Biochemist: What surface of the target, the GrdX protein from a Bacillota bacterium, does this nanobody cover?

Target: MFQVLTNNPKAYNWWLKRENKQVQVVWQEGGFDSVLTAARDLVHLGYRVINHPLSSSIKPNQTPYKTLILAQGTGLDYQSLSVIEAAIAASKKLGVFPGSTQSILEDLQFMDLEMCREIQLQ

Starting nanobody: QVQLQESGGGLVEAGGSLRLSCLGSGLTDDFKSMGWFRQAPGKEREFVASINLSGDRTNYADSVKGRFTISRDNAKNTVYLQMSSLKPEDTAVYYCAGITSSFRLVWGQGTQVTVSS

Co-folded model of the target and the binder:
């Protein structure tokens, strides 16, 4: 059983339309940092982060969108906690996304979707 | 509808003790994982403690380890936070959280704890 936690409308709609019974799609209101802090709460309650919260090609302050995939675990996964705390720290250090045109925002939504839909859930 | 309701908050002197309760309702299944978070004025919400379904695995934030104890009574659908050796820094709204069998995260409304010096 997996949760897709996202503030990206393209990712939200795409995962919903797949109707995968192993996946719960959850909308997270807010920006990039809001998705990270919500994921940290889930990690403390026993979830594992499946995809890395930081991209090598897009920095936290270069996009407002993030999609995280989490799997249910049985206890605190220290590796997941370590990577999510590092991502939160990096986001705070780099600052908030300064905004952009609607065309660029839609490109960023598409890029985030492309990165998450390649993840194989087994 | 699944709900969590905290109780037991209040004003207490530094060094004192308080027991918070969180009652689950609206679901016949047990919550899988449950926990306590808190938010002090002007700060982000932070993790305090968590407990798994069977109650044999618990986790604590470093700032409360040794002073707070989380426990649960599945027969009563209740999770507890026993707080002792309270400090003014523990002043916050305390939130109960739980994960349902359908993997949904549910939050309570919060209960205020104020520790005076």
């Amino acid at each position: 059983m997996f949760q897709v936690l996202t503030n990206n409308p393209k990712a939200y709609n795409w995962w919903l339309k797949r109707e995968n019974k192993q996946v719960q799609v959850v909308w997270q209101e807010g920006g990039f940092d809001s998705v990270l802090t919500a994921a940290r709460d889930l990690v403390h309650l026993g979830y594992r982060v499946i995809n890395h919260p930081l991209s090598s090609s897009i920095k936290p302050n270069q996009t407002p969108y993030k999609t995280l995939i989490l799997a249910q675990g049985t206890g605190l996964d220290y590796q997941s906690l370590s990577v999510i705390e590092a991502a939160i720290a990096a986001s705070k250090k780099l600052g908030v996304f300064p905004g952009s045109t609607q065309s660029i925002l839609e490109d960023l939504q598409f890029m985030d979707l492309e990165m998450c839909r390649e993840i194989q859930l087994q | 509808q699944v709900q969590l309701q905290e109780s037991g908050g209040g004003l207490v002197e530094a060094g004192g003790s308080l027991r918070l309760s969180c009652l689950g309702s609206g679901l016949t299944d047990d919550f899988k994982s449950m926990g306590w978070f808190r938010q002090a004025p002007g700060k982000e919400r932070e993790f305090v403690a968590s407990i798994n379904l069977s109650g044999d695995r618990t986790n604590y934030a470093d700032s409360v380890k040794g002073r707070f104890t989380i426990s649960r009574d599945n027969a009563k659908n209740t999770v507890y936070l026993q707080m002792s050796s309270l400090k003014p820094e523990d002043t916050a709204v305390y939130y109960c959280a739980g994960i349902t069998s359908s993997f949904r995260l549910v939050w309570g409304q919060g209960t205020q704890v104020t520790v005076s010096s």

Structural biologist: Mainly the helix bearing R40, D41, L42, H44 and L45, plus nearby strands and loops. Numbering is sequential along each chain. All structures and binding effects here are computed, not measured. The best design so far serves as the template for each variant.

Biochemist: What do S102->N and L105->E in CDR3 do?

Structural biologist: Predicted binding is far weaker. S102 grazes target Q24 and L105 rests against target L42, but the variant has no reliable placement. A charge beside that leucine may be costly, though neither change is isolated.

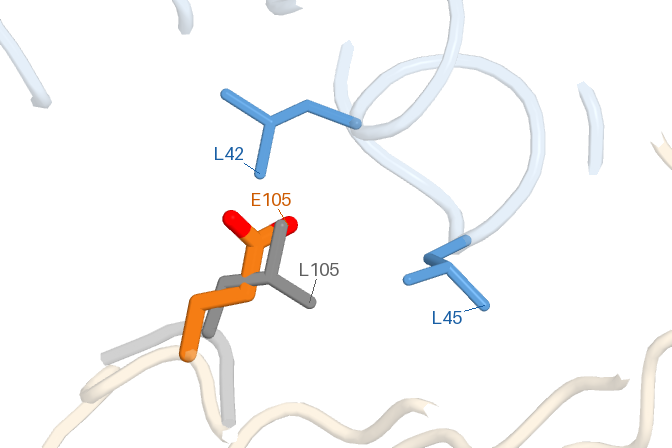
L105->E overlaid on the earlier pose, with the old side chain gray, the new orange, and target L42 and L45 blue. Each close-up shows one of several predicted models, with close polar atoms joined by dashes; the text counts only contacts that most of the models share.

Biochemist: And S33->L in CDR1 with L105->H?

Structural biologist: This ranks far worse. In the template, S33 hydrogen-bonds to the backbone of target L45. Leucine lacks that hydroxyl, and histidine is a more polar partner for target L42, perhaps explaining why no convincing complex emerges.

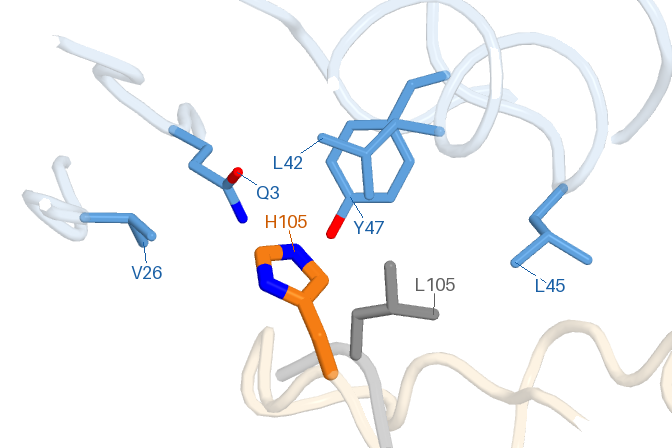
L105->H overlaid on the earlier pose, near target Q3, V26, L42, L45 and Y47.

Biochemist: What about M34->V in CDR1 with L105->F?

Structural biologist: It is expected to be a weaker binder. Position 34 stays marginal, while F105 reaches target L45 as well as L42. However, hydrogen bonds from binder S50 to target H44 and binder F103 to target Y47 disappear, suggesting a disturbed fit.

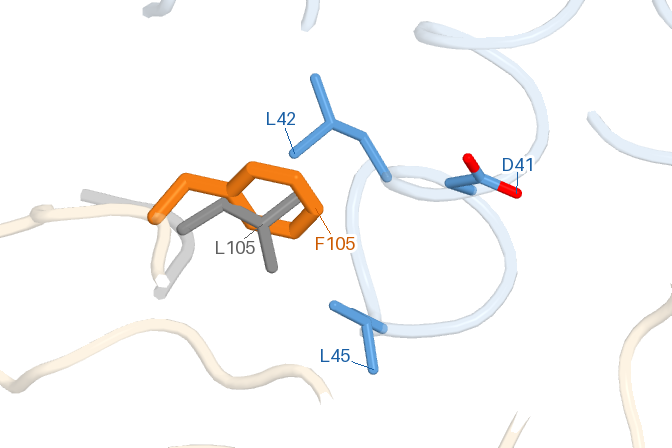
L105->F beside target D41, L42 and L45.

Biochemist: How does R57->G in CDR2 fare?

Structural biologist: It ranks better and becomes the template. Arginine only brushes target T74 and G75, and glycine makes no lasting contact. Binder S33 also loses packing and F103 a hydrogen bond, so the contacts do not explain the gain.

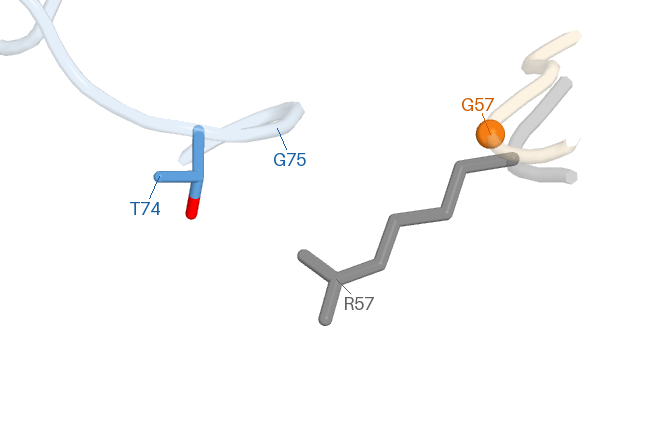
R57->G near target T74 and G75.

Biochemist: And K32->G in CDR1?

Structural biologist: Predicted binding is about the same, so K32 stays. Its faint contact with target Q72 goes, as does binder F103's packing against target Y47. The lysine apparently contributes little.

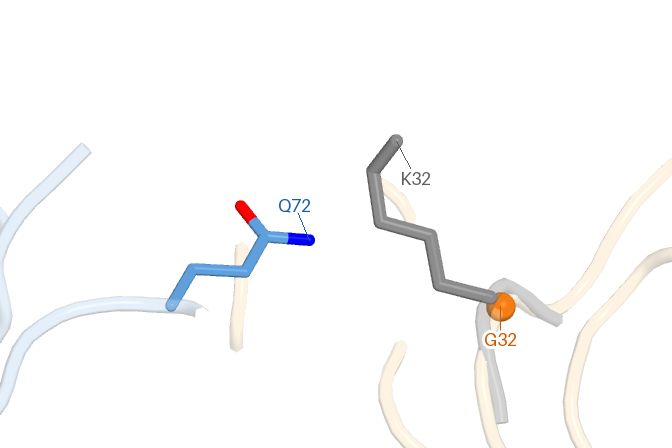
K32->G near target Q72.

Biochemist: What does L105->M do?

Structural biologist: It ranks about level, and the template keeps leucine. Flexible, nonpolar methionine extends the contact from target L42 to D41 and L45, without evident benefit.

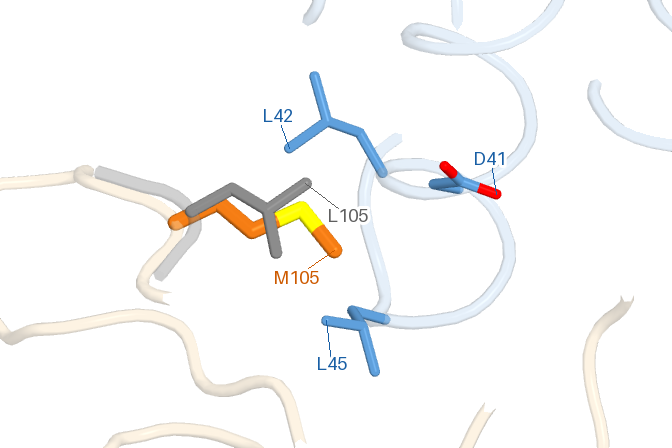
L105->M beside target D41, L42 and L45.

Biochemist: How about K32->N with S33->D?

Structural biologist: Predicted binding is much weaker. Position 32 still skims target Q72, but D33 loses serine's hydrogen bond to the target L45 backbone, and binder F103 stops packing against target Y47. Charged aspartate cannot donate a hydrogen bond as serine can, a plausible but unisolated cause.

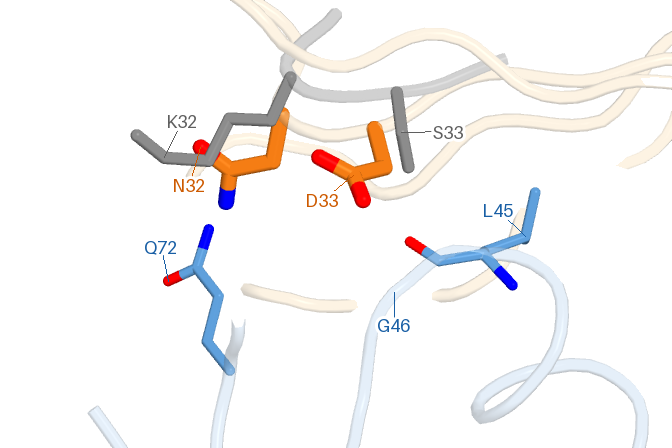
S33->D and K32->N near target L45, G46 and Q72.

Biochemist: And L105->Y?

Structural biologist: The variant ranks worse. Tyrosine covers target L45 in addition to L42, and binder I99 now reaches that L42 too. The added contacts do not account for the loss, though a rigid ring may fit this patch poorly.

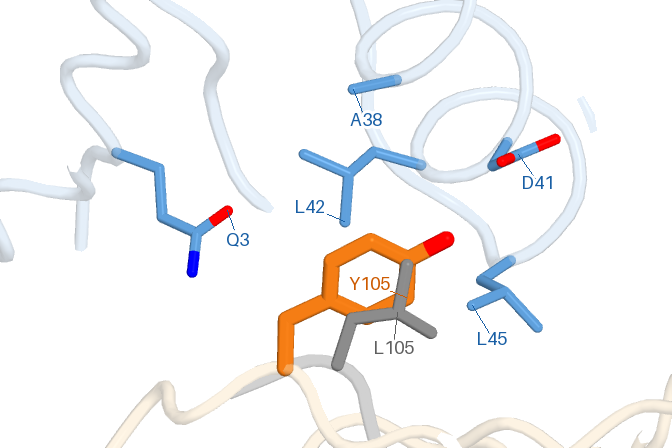
L105->Y among target Q3, A38, D41, L42 and L45.

Biochemist: What about K32->S with N59->Q in CDR2?

Structural biologist: A weaker binder is expected. Position 32 remains at the fringe of target Q72. N59 lightly touches target L76 and Y78 in this template, whereas the longer glutamine settles against L76. Nothing there clearly explains the decline.

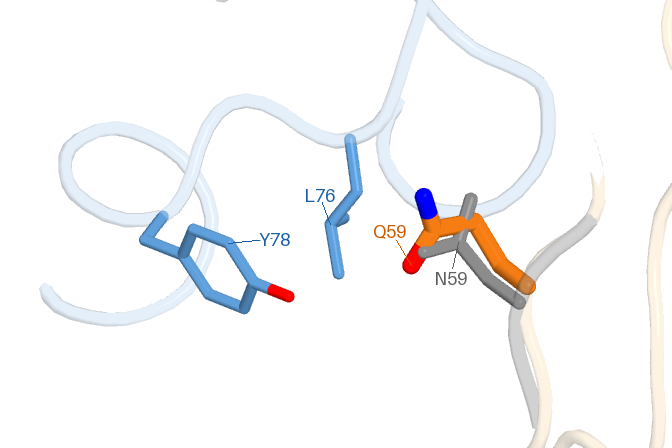
N59->Q beside target L76 and Y78.

Biochemist: And G57->E with L105->M?

Structural biologist: Predicted binding is stronger, and both enter the template. Where glycine has no steady partner, E57 hydrogen-bonds to the backbone of target L76, while M105 again spans target D41, L42 and L45. Since methionine alone is neutral, glutamate probably helps, by itself or in combination.

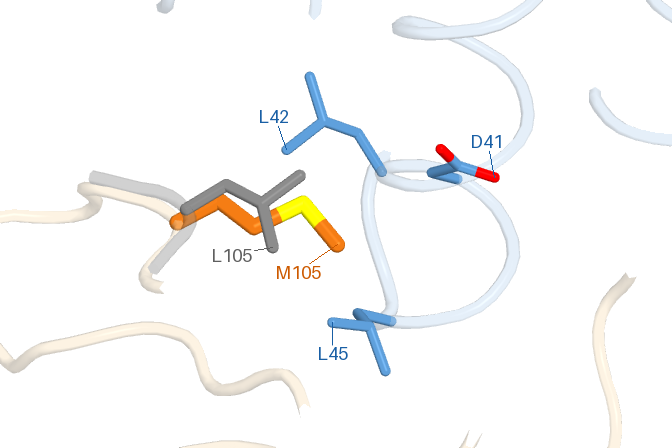
L105->M against target D41, L42 and L45.

Biochemist: What follows from S50->N in CDR2 with S102->I?

Structural biologist: That pair ranks worse. Position 50 goes from grazing target H44 and L45 to hydrogen-bonding with the H44 backbone, and binder N59 gains a hydrogen bond to target Y78. But position 102 loses the backbone hydrogen bond it makes to target Q24 in this template, which may outweigh those gains.

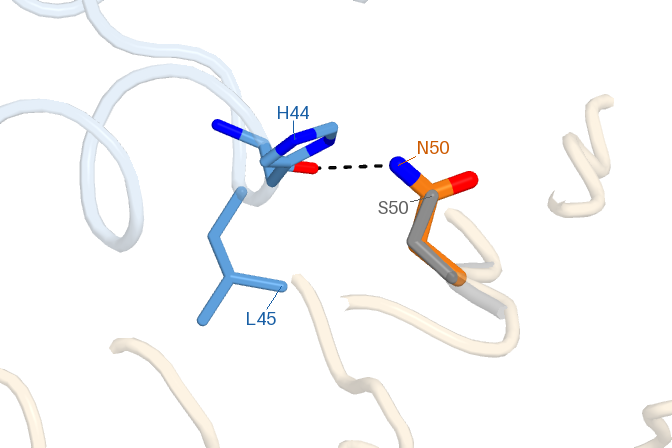
S50->N beside target H44 and L45.

Biochemist: How do G98->T and I99->L in CDR3 fare?

Structural biologist: Predicted binding is far weaker. Position 98 still just reaches target L45, and position 99 still lies against target L45 and Y47, so the contacts offer no explanation. Perhaps the loop needs glycine's backbone freedom, or isoleucine's branching near the backbone.

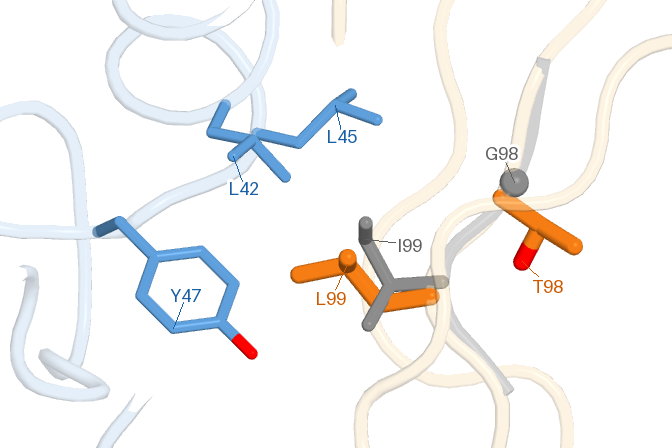
I99->L and G98->T near target L42, L45 and Y47.

Biochemist: And L53->Q in CDR2 with I99->V?

Structural biologist: This is expected to be a stronger binder and becomes the template. Neither residue at 53 holds a target contact, and valine keeps isoleucine's packing against target L45 and Y47. The smaller branched side chain may fit more easily, or a polar residue may suit 53; the effects cannot be separated.

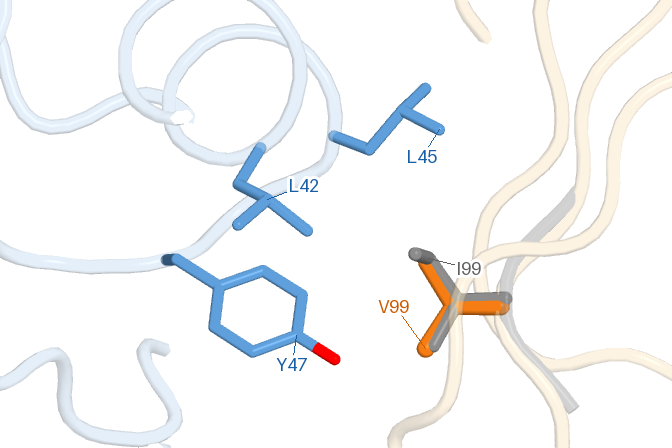
I99->V beside target L42, L45 and Y47.

Biochemist: What does F103->Y in CDR3 do?

Structural biologist: It ranks far worse. Phenylalanine nestles against target M1, Y47 and Q72, with its backbone hydrogen-bonded to target Q3 and Y47. Tyrosine loses all of this and merely brushes target Q24, suggesting that the site cannot accommodate the added hydroxyl.

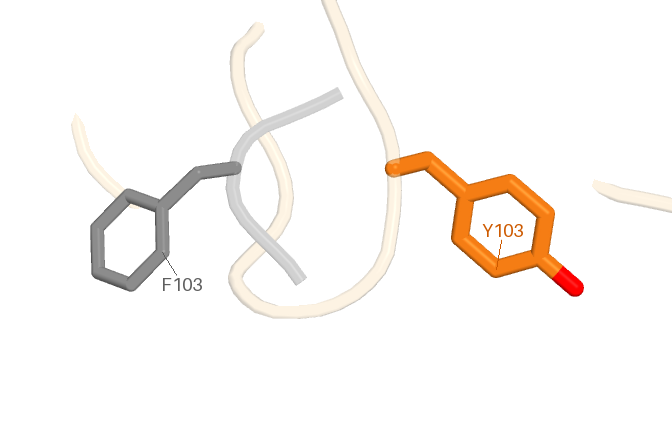
F103->Y with the old binder overlaid on the new pose and no target residue close enough to draw.

Biochemist: What about G98->E and R104->E, both in CDR3?

Structural biologist: A much weaker binder is predicted. G98's slight contact with target L45 and R104's packing against target Q24 both vanish. Binder F103 picks up that Q24 but loses its backbone hydrogen bond to target Y47, so the new negative charges may displace the loop.

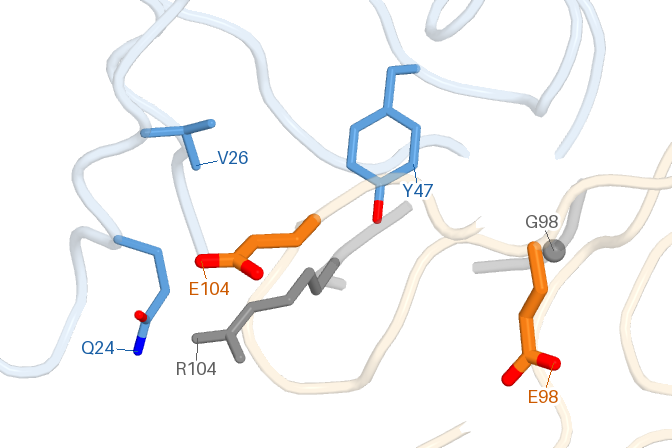
R104->E and G98->E near target Q24, V26 and Y47.

Biochemist: And S50->E?

Structural biologist: It ranks far worse. Serine sits lightly against target H44 and L45, while the glutamate variant finds no dependable binding orientation. There may be too little room or water there for a long, charged side chain.

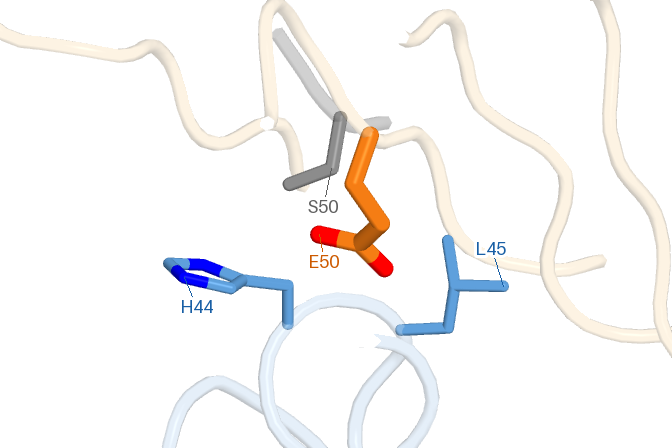
S50->E near target H44 and L45.

Biochemist: How about E57->Q with R104->Q?

Structural biologist: Predicted binding weakens. E57 now only skims target T74, G75 and L76, and glutamine retains just T74. Q104 trades arginine's packing against target Q24 for glancing contacts with Q24 and Y47. Either loss could matter.

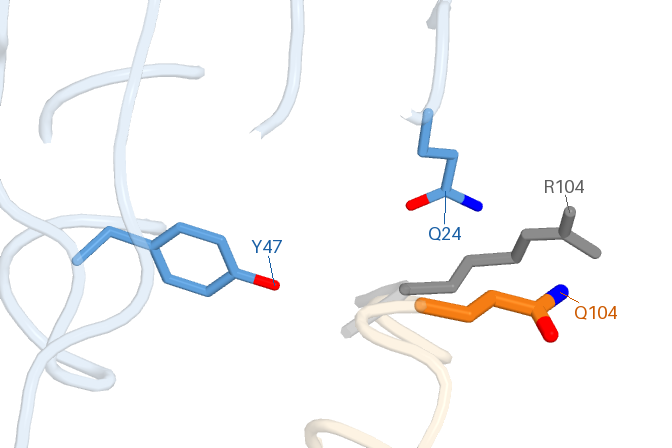
R104->Q beside target Q24 and Y47.

Biochemist: And S50->G with R104->L?

Structural biologist: The variant ranks worse. Glycine gives up serine's light contacts with target H44 and L45, while leucine preserves the packing against target Q24. The cost could lie in losing either serine's side chain or arginine's charge.

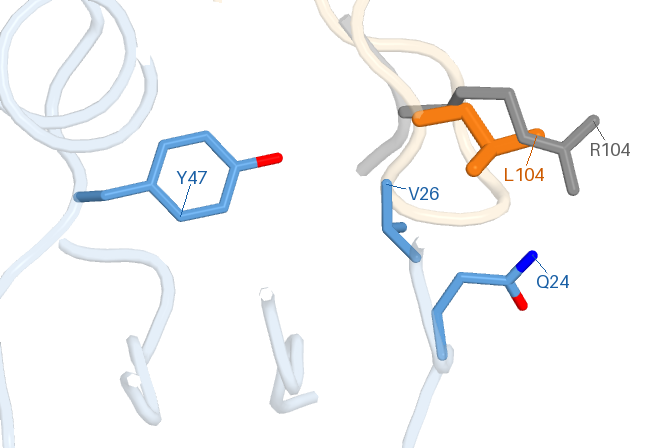
R104->L beside target Q24, V26 and Y47.

Biochemist: Which design ranks best overall?

Structural biologist: The one carrying L53->Q, R57->E (by way of glycine), I99->V and L105->M. It is expected to be a far stronger binder than the start, with moderate confidence in its modelled interface.

Final nanobody: QVQLQESGGGLVEAGGSLRLSCLGSGLTDDFKSMGWFRQAPGKEREFVASINQSGDETNYADSVKGRFTISRDNAKNTVYLQMSSLKPEDTAVYYCAGVTSSFRMVWGQGTQVTVSS

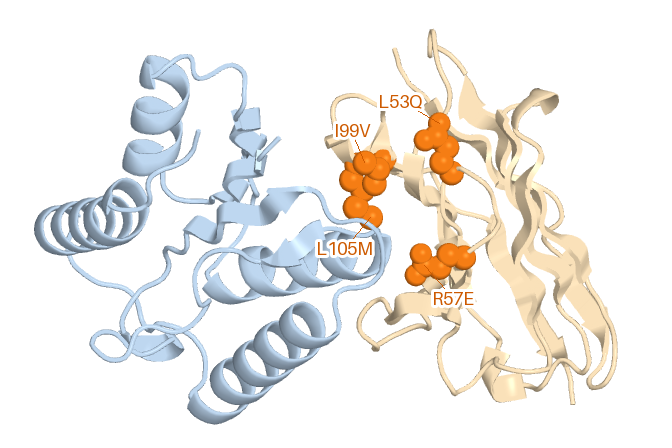
The final complex, with the target pale blue, the binder pale orange and side chains differing from the start as orange spheres.

Biochemist: So what does this target want from a binder?

Structural biologist: The predictions favor nonpolar cover for its helix, supported by complementary charges. Framework residues, never varied here, supply much of this: binder F37, F47 and W107 together cover target D41, H44 and L45. Salt bridges join binder E44 to target R40 and K92, and binder R45 to target D41.

In the binder's CDR3, they favor phenylalanine at 103, a small branched residue at 99, leucine or methionine at 105, and retaining G98 and R104. Serine is preferred at 33 and 50, and glutamate at 57. They argue against tyrosine at 103 or 105 and glutamate at 50. Less certainly, because the changes come in pairs, they also disfavor other rings or a negative charge at 105, and larger residues at 33 or 98.